# Antibody Fv design against a Flavobacteriales RNA-binding protein

The target was an RNA-binding protein from Flavobacteriales, possibly a single domain of it.

Target (residues written without a prefix): MKRIRKTERINVMLNDFMNQEKISDGIFNVKINEAWKKSVGKNIYKYTKSVNLKDNILYIEVDNPILKHEILYSKQKIIDMLNEEINEKIIDKIILR

Starting Fv (heavy chain H: and light chain L:, each numbered sequentially): VH: EVQLVESGGGLMRPGGSLKLSCAASGFSFKFYDMSWVRQTPEKRLEWVAYIKQDGDEKYYADTEKGRFTISRDNAKNTLYLQLSSLKIEDTAMYYCVRSSLLLNGFEYWGQGTSVTVSS VL: DIKMTQSPSSMYASLGERVTFTCKASQDIDNRLSWFQQRPGKSPKTLIYRASFLEDGVPSRFSGSGSGQDYSLTISSLEYEDMGVYFCLQTRTFPFTFGGGTKLELK

Predicted starting complex, target first:
């Protein structure tokens, strides 16, 4: 069970939350893209159009329908691996485009 | 459903050669790393070789000393293991193993093909 | 090479018992550990990947735990179909290495 410290007044906390959320999304998007590139290998990476995290949902776009099918059957393993690589439980769901 | 069917095993004399095959179906073979694993008569499991999805990287257990060659034909959905200079200690059940899509873990195992080396 | 140690080589347990298998690595393998079950006369079947995640189709009575060098597989309530040999495998570093296995016998 993980705990987060409460440290600030309500208006400062709201502003810090919004700034932290934006910065956090950007940092985690970079980390996730690097983890994806490292993990999938050259053949799969060349078919990858984009990998983006928003609101704990990882959007993966690949331009190969057969690869899309393989990813569909491995969604949970991909979530587990990527969260472990970035050392955060930030991905809850994958949506394939 | 994922299926891995090995073939090509048999009885061989020391010094002989043998080519094992593994026919893959139920998944898109070209996106997966593959391995050969053997089980000795003493029931120990030994990893033998690993090949990347496009065949550009191969890894071998040290005990093989260049006697074995792993290869794949992605157009035929087939994994191969060329065994050369066979020794009695190469006697084992040889399994074809599919790795996870993003992990180097072993995910699915075939039924195995038996190799016996005796004089 | 990373040595994987499983002991004892065999154990006996009754139906419904909680059973724990252990696997020790000679160095830190950073949870790159898998567990396999081999039923009599069958090929191995993957149960656990990355130390603690259940493979598809594996009953929830199986669980994995551990970190660093020390790992465990637990069956919360033993069933007849769980008879067989249990192996661990590290995939942190080539060459990949298996433990020697632990045979589970009922009764």
């Amino acid at each position: 069970m993980k705990r987060i410290r409460k440290t600030e007044r309500i208006n400062v906390m709201l502003n810090d939350f919004m700034n932290q959320e934006k910065i956090s999304d950007g940092i985690f998007n970079v980390k996730i893209n690097e983890a994806w590139k490292k993990s999938v290998g050259k053949n799969i990476y060349k078919y990858t159009k984009s990998v983006n995290l928003k609101d704990n949902i990882l959007y993966i776009e690949v331009d190969n329908p057969i690869l899309k099918h393989e990813i569909l059957y491995s969604k949970q393993k991909i979530i587990d691996m990527l969260n472990e690589e970035i050392n955060e439980k930030i991905i809850d769901k994958i949506i394939l485009r | 459903e994922v299926q891995l069917v090995e073939s090509g095993g048999g009885l061989m004399r020391p010094g002989g050669s043998l080519k094992l095959s593994c026919a893959a179906s139920g998944f898109s073979f070209k996106f997966y790393d593959m391995s050969w694993v053997r089980q000795t008569p003493e029931k120990r499991l030994e990893w033998v070789a690993y090949i990347k999805q496009d065949g550009d990287e191969k890894y071998y257990a040290d005990t093989e000393k260049g006697r074995f060659t792993i290869s794949r034909d992605n157009a035929k959905n087939t994994l191969y293991l060329q065994l050369s200079s066979l020794k009695i200690e190469d006697t084992a059940m040889y399994y074809c193993v599919r790795s996870s899509l993003l992990l180097n873990g072993f995910e699915y195992w075939g039924q195995g093909t038996s190799v016996t080396v005796s004089s | 090479d990373i040595k994987m140690t499983q002991s004892p080589s065999s154990m006996y347990a009754s139906l419904g018992e909680r059973v724990t298998f252990t696997c020790k690595a000679s160095q830190d393998i950073d949870n790159r550990l898998s567990w396999f079950q081999q039923r009599p006369g069958k090929s191995p079947k993957t149960l656990i990947y990355r130390a603690s995640f259940l493979e598809d189709g594996v009953p929830s009575r199986f669980s994995g735990s551990g970190s660093g060098q020390d790992y465990s597989l637990t069956i919360s309530s033993l069933e007849y179909e769980d008879m067989g040999v249990y192996f661990c495998l590290q995939t942190r570093t080539f060459p990949f290495t298996f433990g020697g296995g632990t045979k589970l016998e009922l009764k």

All structures and outcomes here were computed, and none was measured in an experiment.

Trial 1. The predicted effect of L:E55Q on affinity was negligible. In CDR-L2, L:E55 had formed a salt bridge with K77, whereas the uncharged glutamine only grazed that lysine. The backbone hydrogen bond from H:K30 to N43 also disappeared. K77 had another acidic partner in H:E107, which may explain why the charge could be spared. The starting sequence remained the working design.

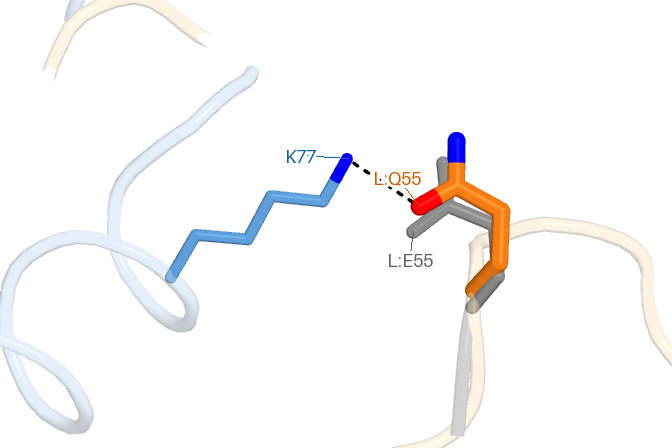
L:E55Q beside K77, with the old side chain in gray, the new one in orange and the target's residues in blue. Only one of the repeated predictions is pictured each time, with dashes for its possible hydrogen bonds; some don't hold up in repeat predictions, and the text doesn't count them.

Trial 2. The variant H:Y32N/H:L101V/H:L103M was predicted to destabilize binding. Beforehand, H:Y32 in CDR-H1 had rested against E70 and hydrogen-bonded to it. In CDR-H3, H:L101 had contacted I44, I71 and S74, and H:L103 had lain against M81. The variant could not be placed reliably on the target, so its contacts were unknown. Shortening the side chains at H:32 and H:101 may have left gaps, but no single substitution could be blamed, and none was kept.

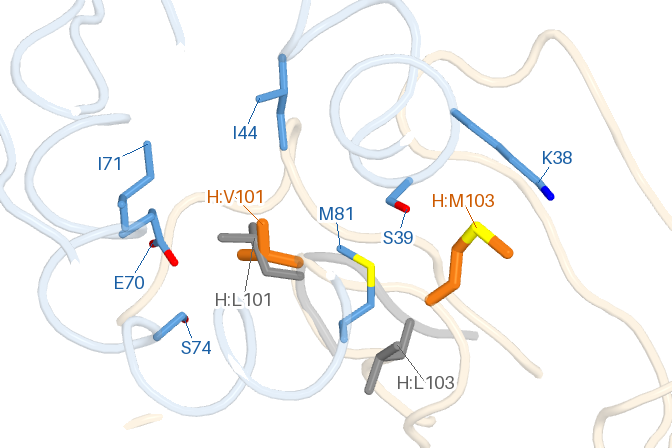
H:L101V and H:L103M with target residues including I44, I71, S74 and M81.

Trial 3. H:D56W did not appreciably change predicted binding. The CDR-H2 aspartate had formed a salt bridge with K42, and the tryptophan found no consistent contact with the target. That ion pair therefore seemed to contribute little, as is common where water competes for charged groups. The working design kept H:D56.

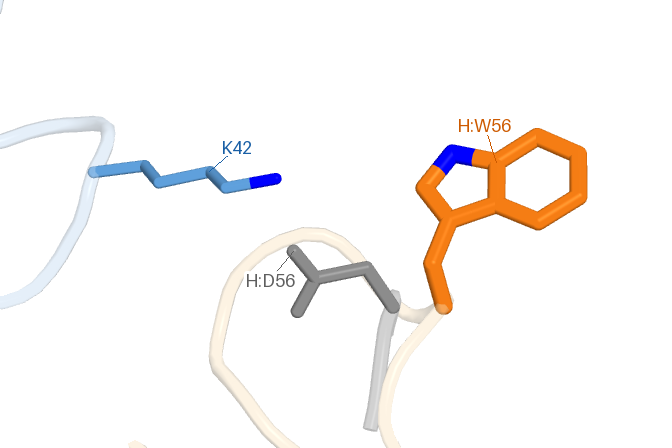
H:D56W beside K42.

Trial 4. With H:K30I in place, the target was predicted to be engaged better than by the working design. This CDR-H1 residue hydrogen-bonded to N43 through its backbone both before and after. The only new contact was far away, a hydrogen bond from L:N31 to E84, so the contacts did not readily explain the gain. A branched, uncharged side chain may have steadied the loop. The variant became the working design.

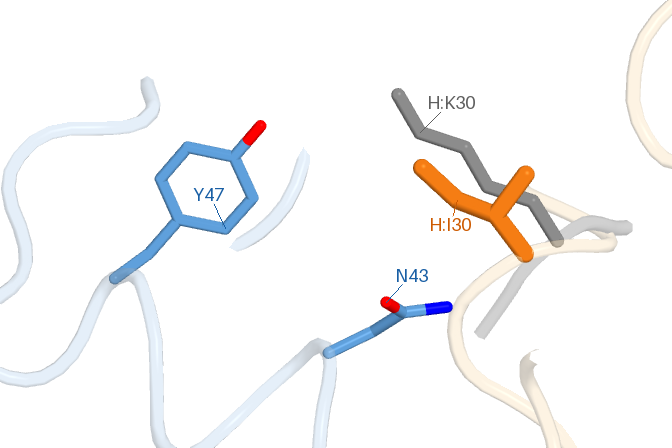
H:K30I with N43 and Y47.

Trial 5. The predicted effect of H:S28K/H:I30N/L:R32I on affinity was strongly detrimental. H:S28 in CDR-H1 had sat against E70, bonding through both side chain and backbone. H:I30 had made the backbone bond to N43, and L:R32 in CDR-L1 had formed a salt bridge with E85. No dependable bound structure emerged for the variant. Crowding near E70, loss of the isoleucine and removal of a polar partner for E85 were all possible causes, which this trial could not separate. The set was discarded.

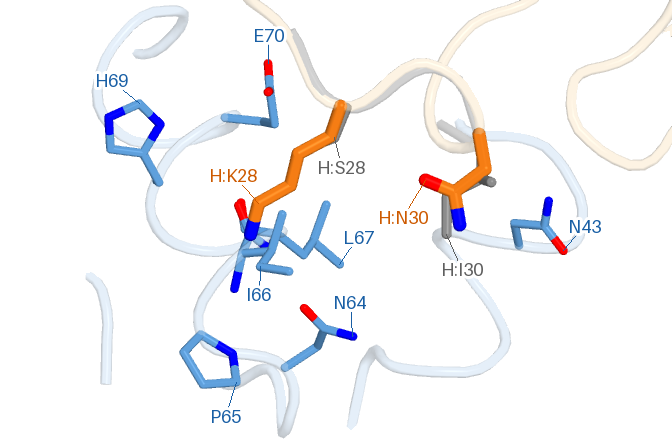
H:S28K and H:I30N, with the variant laid onto the earlier design's pose, near target residues including N43, I66, L67 and E70.

Trial 6. H:Q53H was modelled as destabilizing for binding. The CDR-H2 glutamine had hydrogen-bonded to the backbone of V40, N43 and I44 while lying against G41, N43 and I44. Histidine still touched G41 and N43 but made none of those bonds, and H:L101 lost its contact with I44. The rigid ring probably could not aim its polar atoms at the target's main chain. The working design was unchanged.

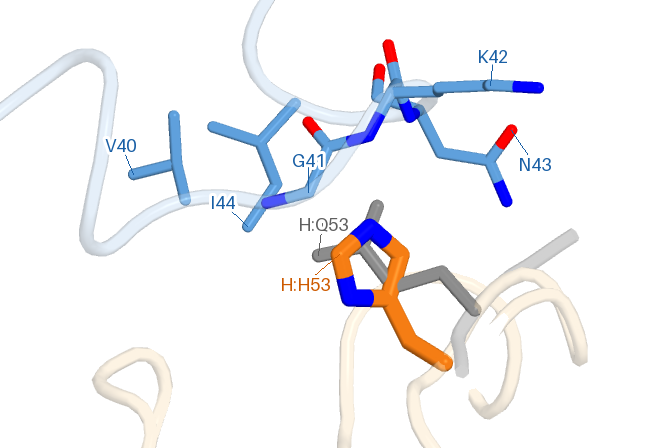
H:Q53H beside the target stretch from V40 to I44.

Trial 7. H:Y32K/L:R50Y/L:F53Y hurt predicted binding. H:Y32 had packed against E70 and hydrogen-bonded to it, but lysine hardly reached it, despite the complementary charge. In CDR-L2, L:R50 had formed salt bridges with E84 and E85, and its tyrosine replacement made no lasting contact. L:Y53 kept the phenylalanine's contact with D80 and added packing and a hydrogen bond to E84. Elsewhere, the contacts of H:L103 with M81 and L:N31 with E84 were lost. The losses apparently outweighed the new bond, though their individual shares were unknown, and the variant was dropped.

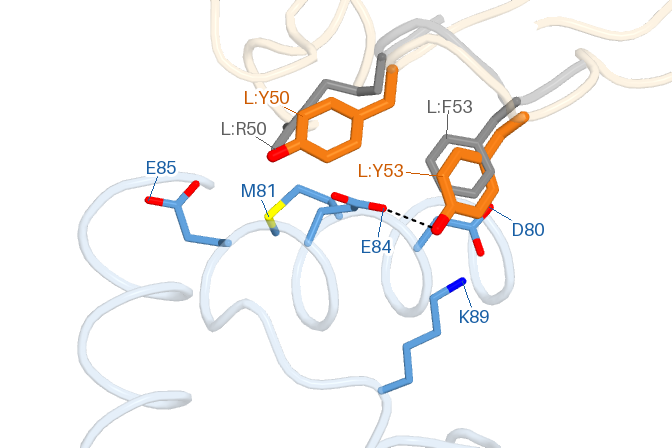
L:R50Y and L:F53Y with target residues including D80, E84 and E85.

Trial 8. With H:L103G in place, the modelled engagement of the target was far better than for the working design. The leucine had packed against M81, while glycine only brushed S39 and M81. Its CDR-H3 neighbors shifted: H:L101 traded S74 for E70, H:L102 traded V40 for L82, and H:E107 gained packing against K77. Removing the side chain, or giving the backbone more freedom, probably let the loop settle more favorably against the target's helices. The substitution was carried forward.

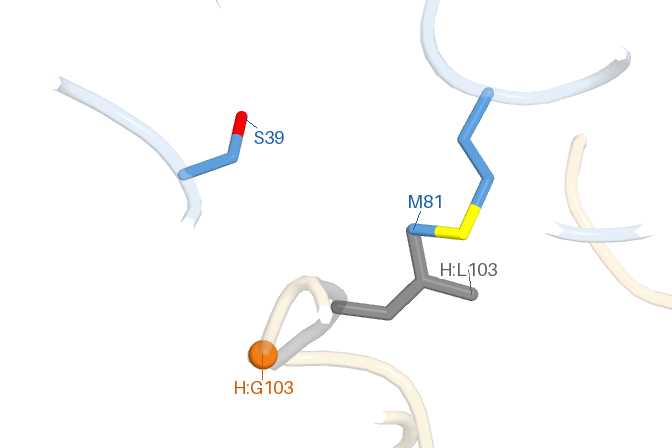
H:L103G with S39 and M81.

Trial 9. The predicted effect of H:Q53D on affinity was beneficial. Both side chains lay against G41 and N43, but the hydrogen bonds moved from the backbone of N43 and I44 to that of K42 and N43. The target passes from a loop into a helix here, and a short carboxylate is well suited to accepting bonds from the free amide groups at a helix's start. This would also fit the order seen at this position, with aspartate ahead of neutral glutamine and glutamine ahead of histidine. H:D53 joined the working design.

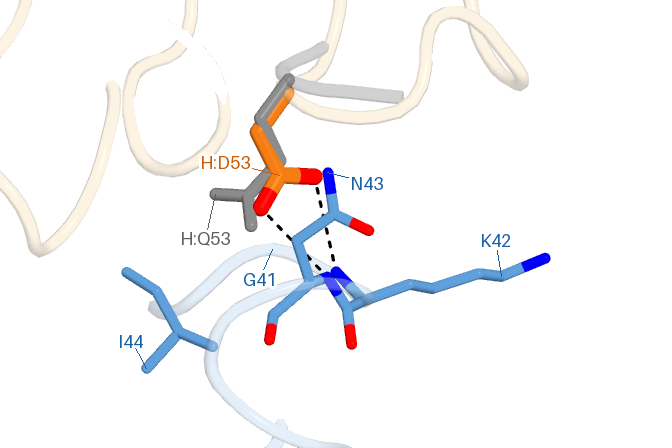
H:Q53D with G41, K42, N43 and I44.

Trial 10. The variant H:Y32K/H:D53Q/L:F53Y was predicted to be strongly destabilizing for binding. Lysine again gave up the tyrosine's hold on E70. Glutamine bonded to the backbone of V40 instead of K42 and N43, and L:Y53 simply kept the contact with D80. CDR-H3 shifted too, with H:L101 exchanging E70 for I78 and H:L102 exchanging W36 and L82 for V40. Reversing the gain of trial 9 probably contributed, but the other substitutions were never tested alone. None was adopted.

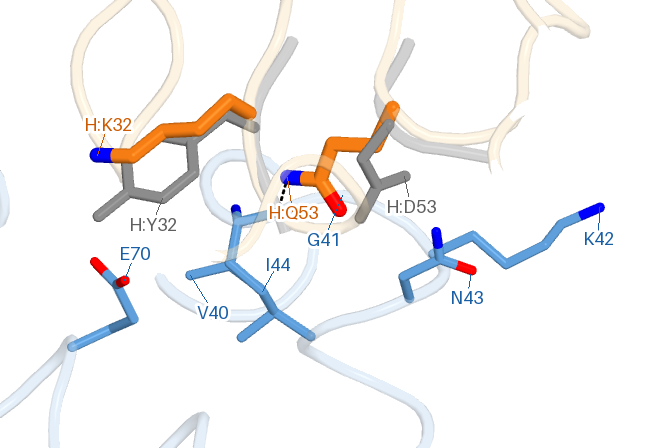
H:D53Q and H:Y32K with the target stretch from V40 to I44 and with E70.

Trial 11. H:S28A/L:R32Y/L:S52K helped predicted binding. Alanine lost the serine's side-chain hydrogen bond to E70 but kept the backbone bond and the packing. L:Y32 replaced the arginine's salt bridge to E85 with a hydrogen bond. In CDR-L2, L:S52 had made no consistent contact, whereas lysine reached E84 and formed a salt bridge. H:D56 also gained packing against K42, and L:R50 lost it against M81. The source of the gain was not isolated, and all three substitutions entered the working design.

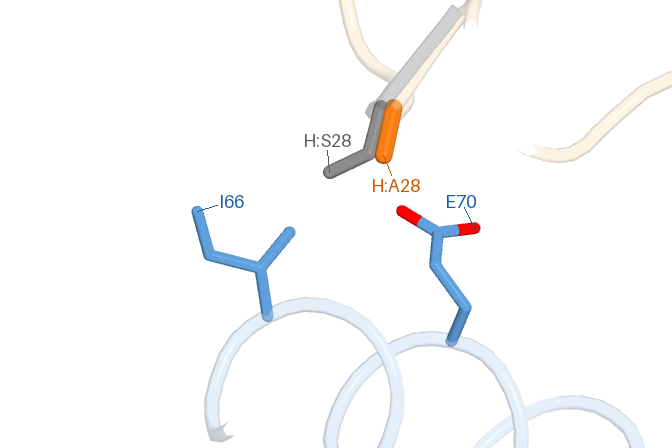
H:S28A with I66 and E70.

Trial 12. With H:L102V in place, the target was predicted to be engaged about as well as by the working design. Leucine had contacted W36, S39, I78, M81 and L82. The shorter valine kept the first three and picked up V40, but no longer reached M81 or L82. Meanwhile H:G103 formed a main-chain hydrogen bond with S39, H:L101 regained S74 and L:R50 regained M81, while H:D56 lost its packing on K42. These adjustments may have offset the smaller side chain in this largely hydrophobic patch. H:L102 was retained.

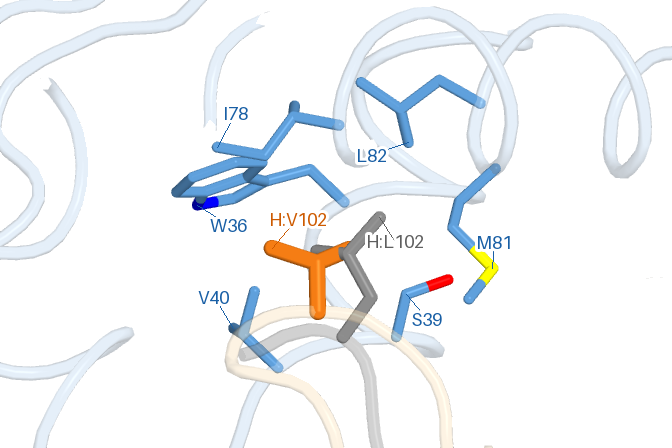
H:L102V among W36, S39, V40, I78, M81 and L82.

Trial 13. No real effect on affinity was expected from H:S100L. The CDR-H3 serine had only skimmed K77 and M81, and leucine packed against M81. H:L102 gained V40, H:G103 bonded to the S39 backbone and L:R50 touched M81, while H:D56 again lost packing on K42. The added contacts brought no evident benefit, and the serine stayed.

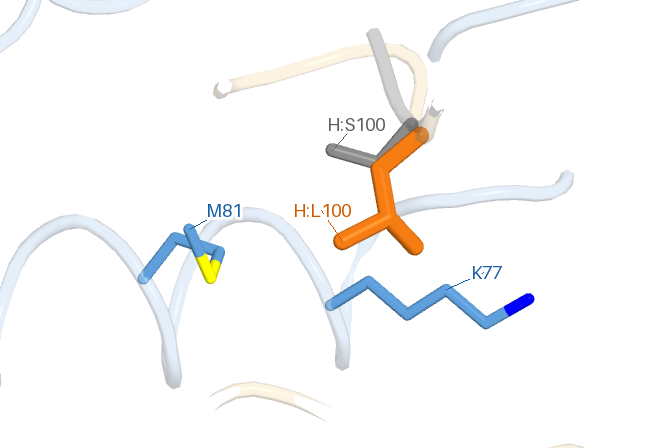
H:S100L with K77 and M81.

Trial 14. L:N31S was modelled as neutral for binding. The CDR-L1 asparagine had hydrogen-bonded to E84, and the shorter serine made no stable contact. E84 had other partners in CDR-L2, which probably made this bond dispensable. It also suggested that the bond's appearance did not account for the gain in trial 4. The working design kept L:N31.

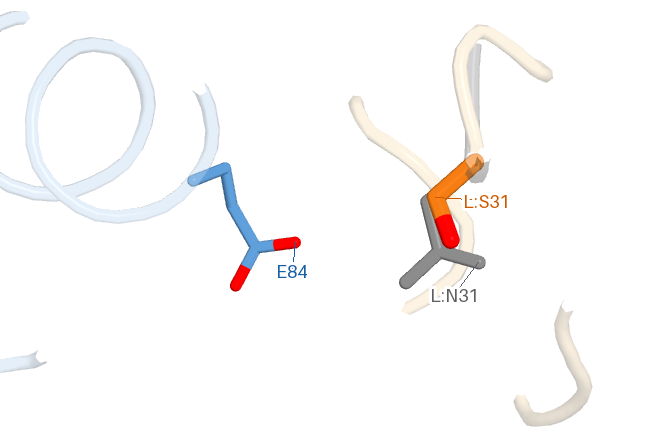
L:N31S beside E84.

Trial 15. H:G105T left predicted binding essentially unchanged. The CDR-H3 glycine had no regular contact with the target, and threonine added packing against M81. As in trial 13, there seemed to be room near this methionine but little reward for filling it. The substitution was not taken up.

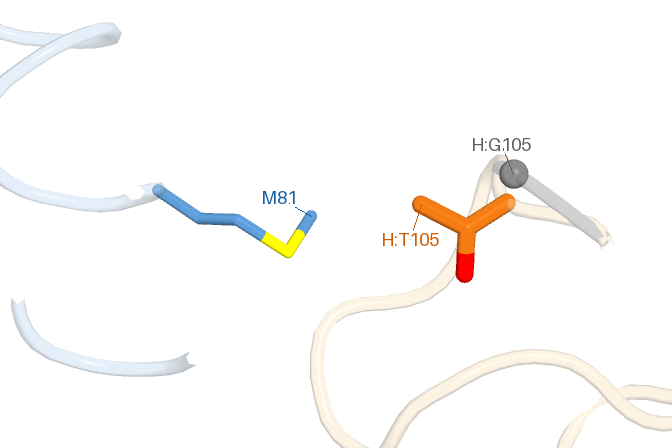
H:G105T beside M81.

Trial 16. With L:K52L in place, predicted engagement of the target was about equal to that of the working design. The lysine's salt bridge with E84 gave way to a marginal touch from leucine, and H:D56 lost packing against K42. The salt bridge was therefore unlikely to have been the main source of the gain in trial 11. L:K52 was retained.

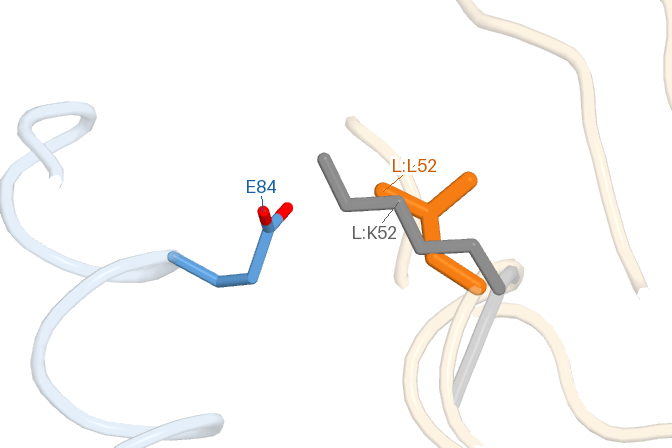
L:K52L beside E84.

The best design overall was the one from trial 11, carrying H:S28A/H:K30I/H:Q53D/H:L103G/L:R32Y/L:S52K. It was predicted to bind far better than the starting Fv, and its interface was modelled with confidence.

Final design: VH: EVQLVESGGGLMRPGGSLKLSCAASGFAFIFYDMSWVRQTPEKRLEWVAYIKDDGDEKYYADTEKGRFTISRDNAKNTLYLQLSSLKIEDTAMYYCVRSSLLGNGFEYWGQGTSVTVSS VL: DIKMTQSPSSMYASLGERVTFTCKASQDIDNYLSWFQQRPGKSPKTLIYRAKFLEDGVPSRFSGSGSGQDYSLTISSLEYEDMGVYFCLQTRTFPFTFGGGTKLELK

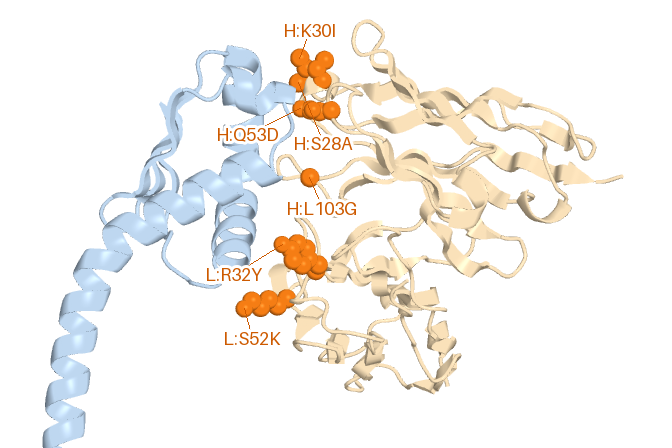
The whole final complex, with the target in pale blue, the binder in pale orange and the side chains that differ from the start as orange spheres.

The predictions favored a hydrophobic center supplied by the heavy chain: H:F31 against I44, Y47, I66 and L67, H:L101 against I44 and I71, and leucine or valine at H:102 against W36 and I78. The clearest single-substitution gains came from glycine at H:103, aspartate at H:53 facing the K42 and N43 backbone, and isoleucine at H:30. Near E70, the favored design had a small residue at H:28 and tyrosine at H:32. Every variant that replaced that tyrosine fared worse, though always alongside other substitutions.

Along the charged helix, the predictions favored acidic partners for K77, aromatic side chains (L:Y49 and L:F53) against D80, and basic or hydrogen-bonding residues (L:R50 and L:Y32) toward E84 and E85. The polar contacts of H:D56, L:N31, L:K52 and L:E55 could each be lost alone at little predicted cost. The predictions argued against histidine at H:53, a return to leucine at H:103 and removing several polar contacts at once, and they offered no reward for extra packing on M81 from H:100 or H:105.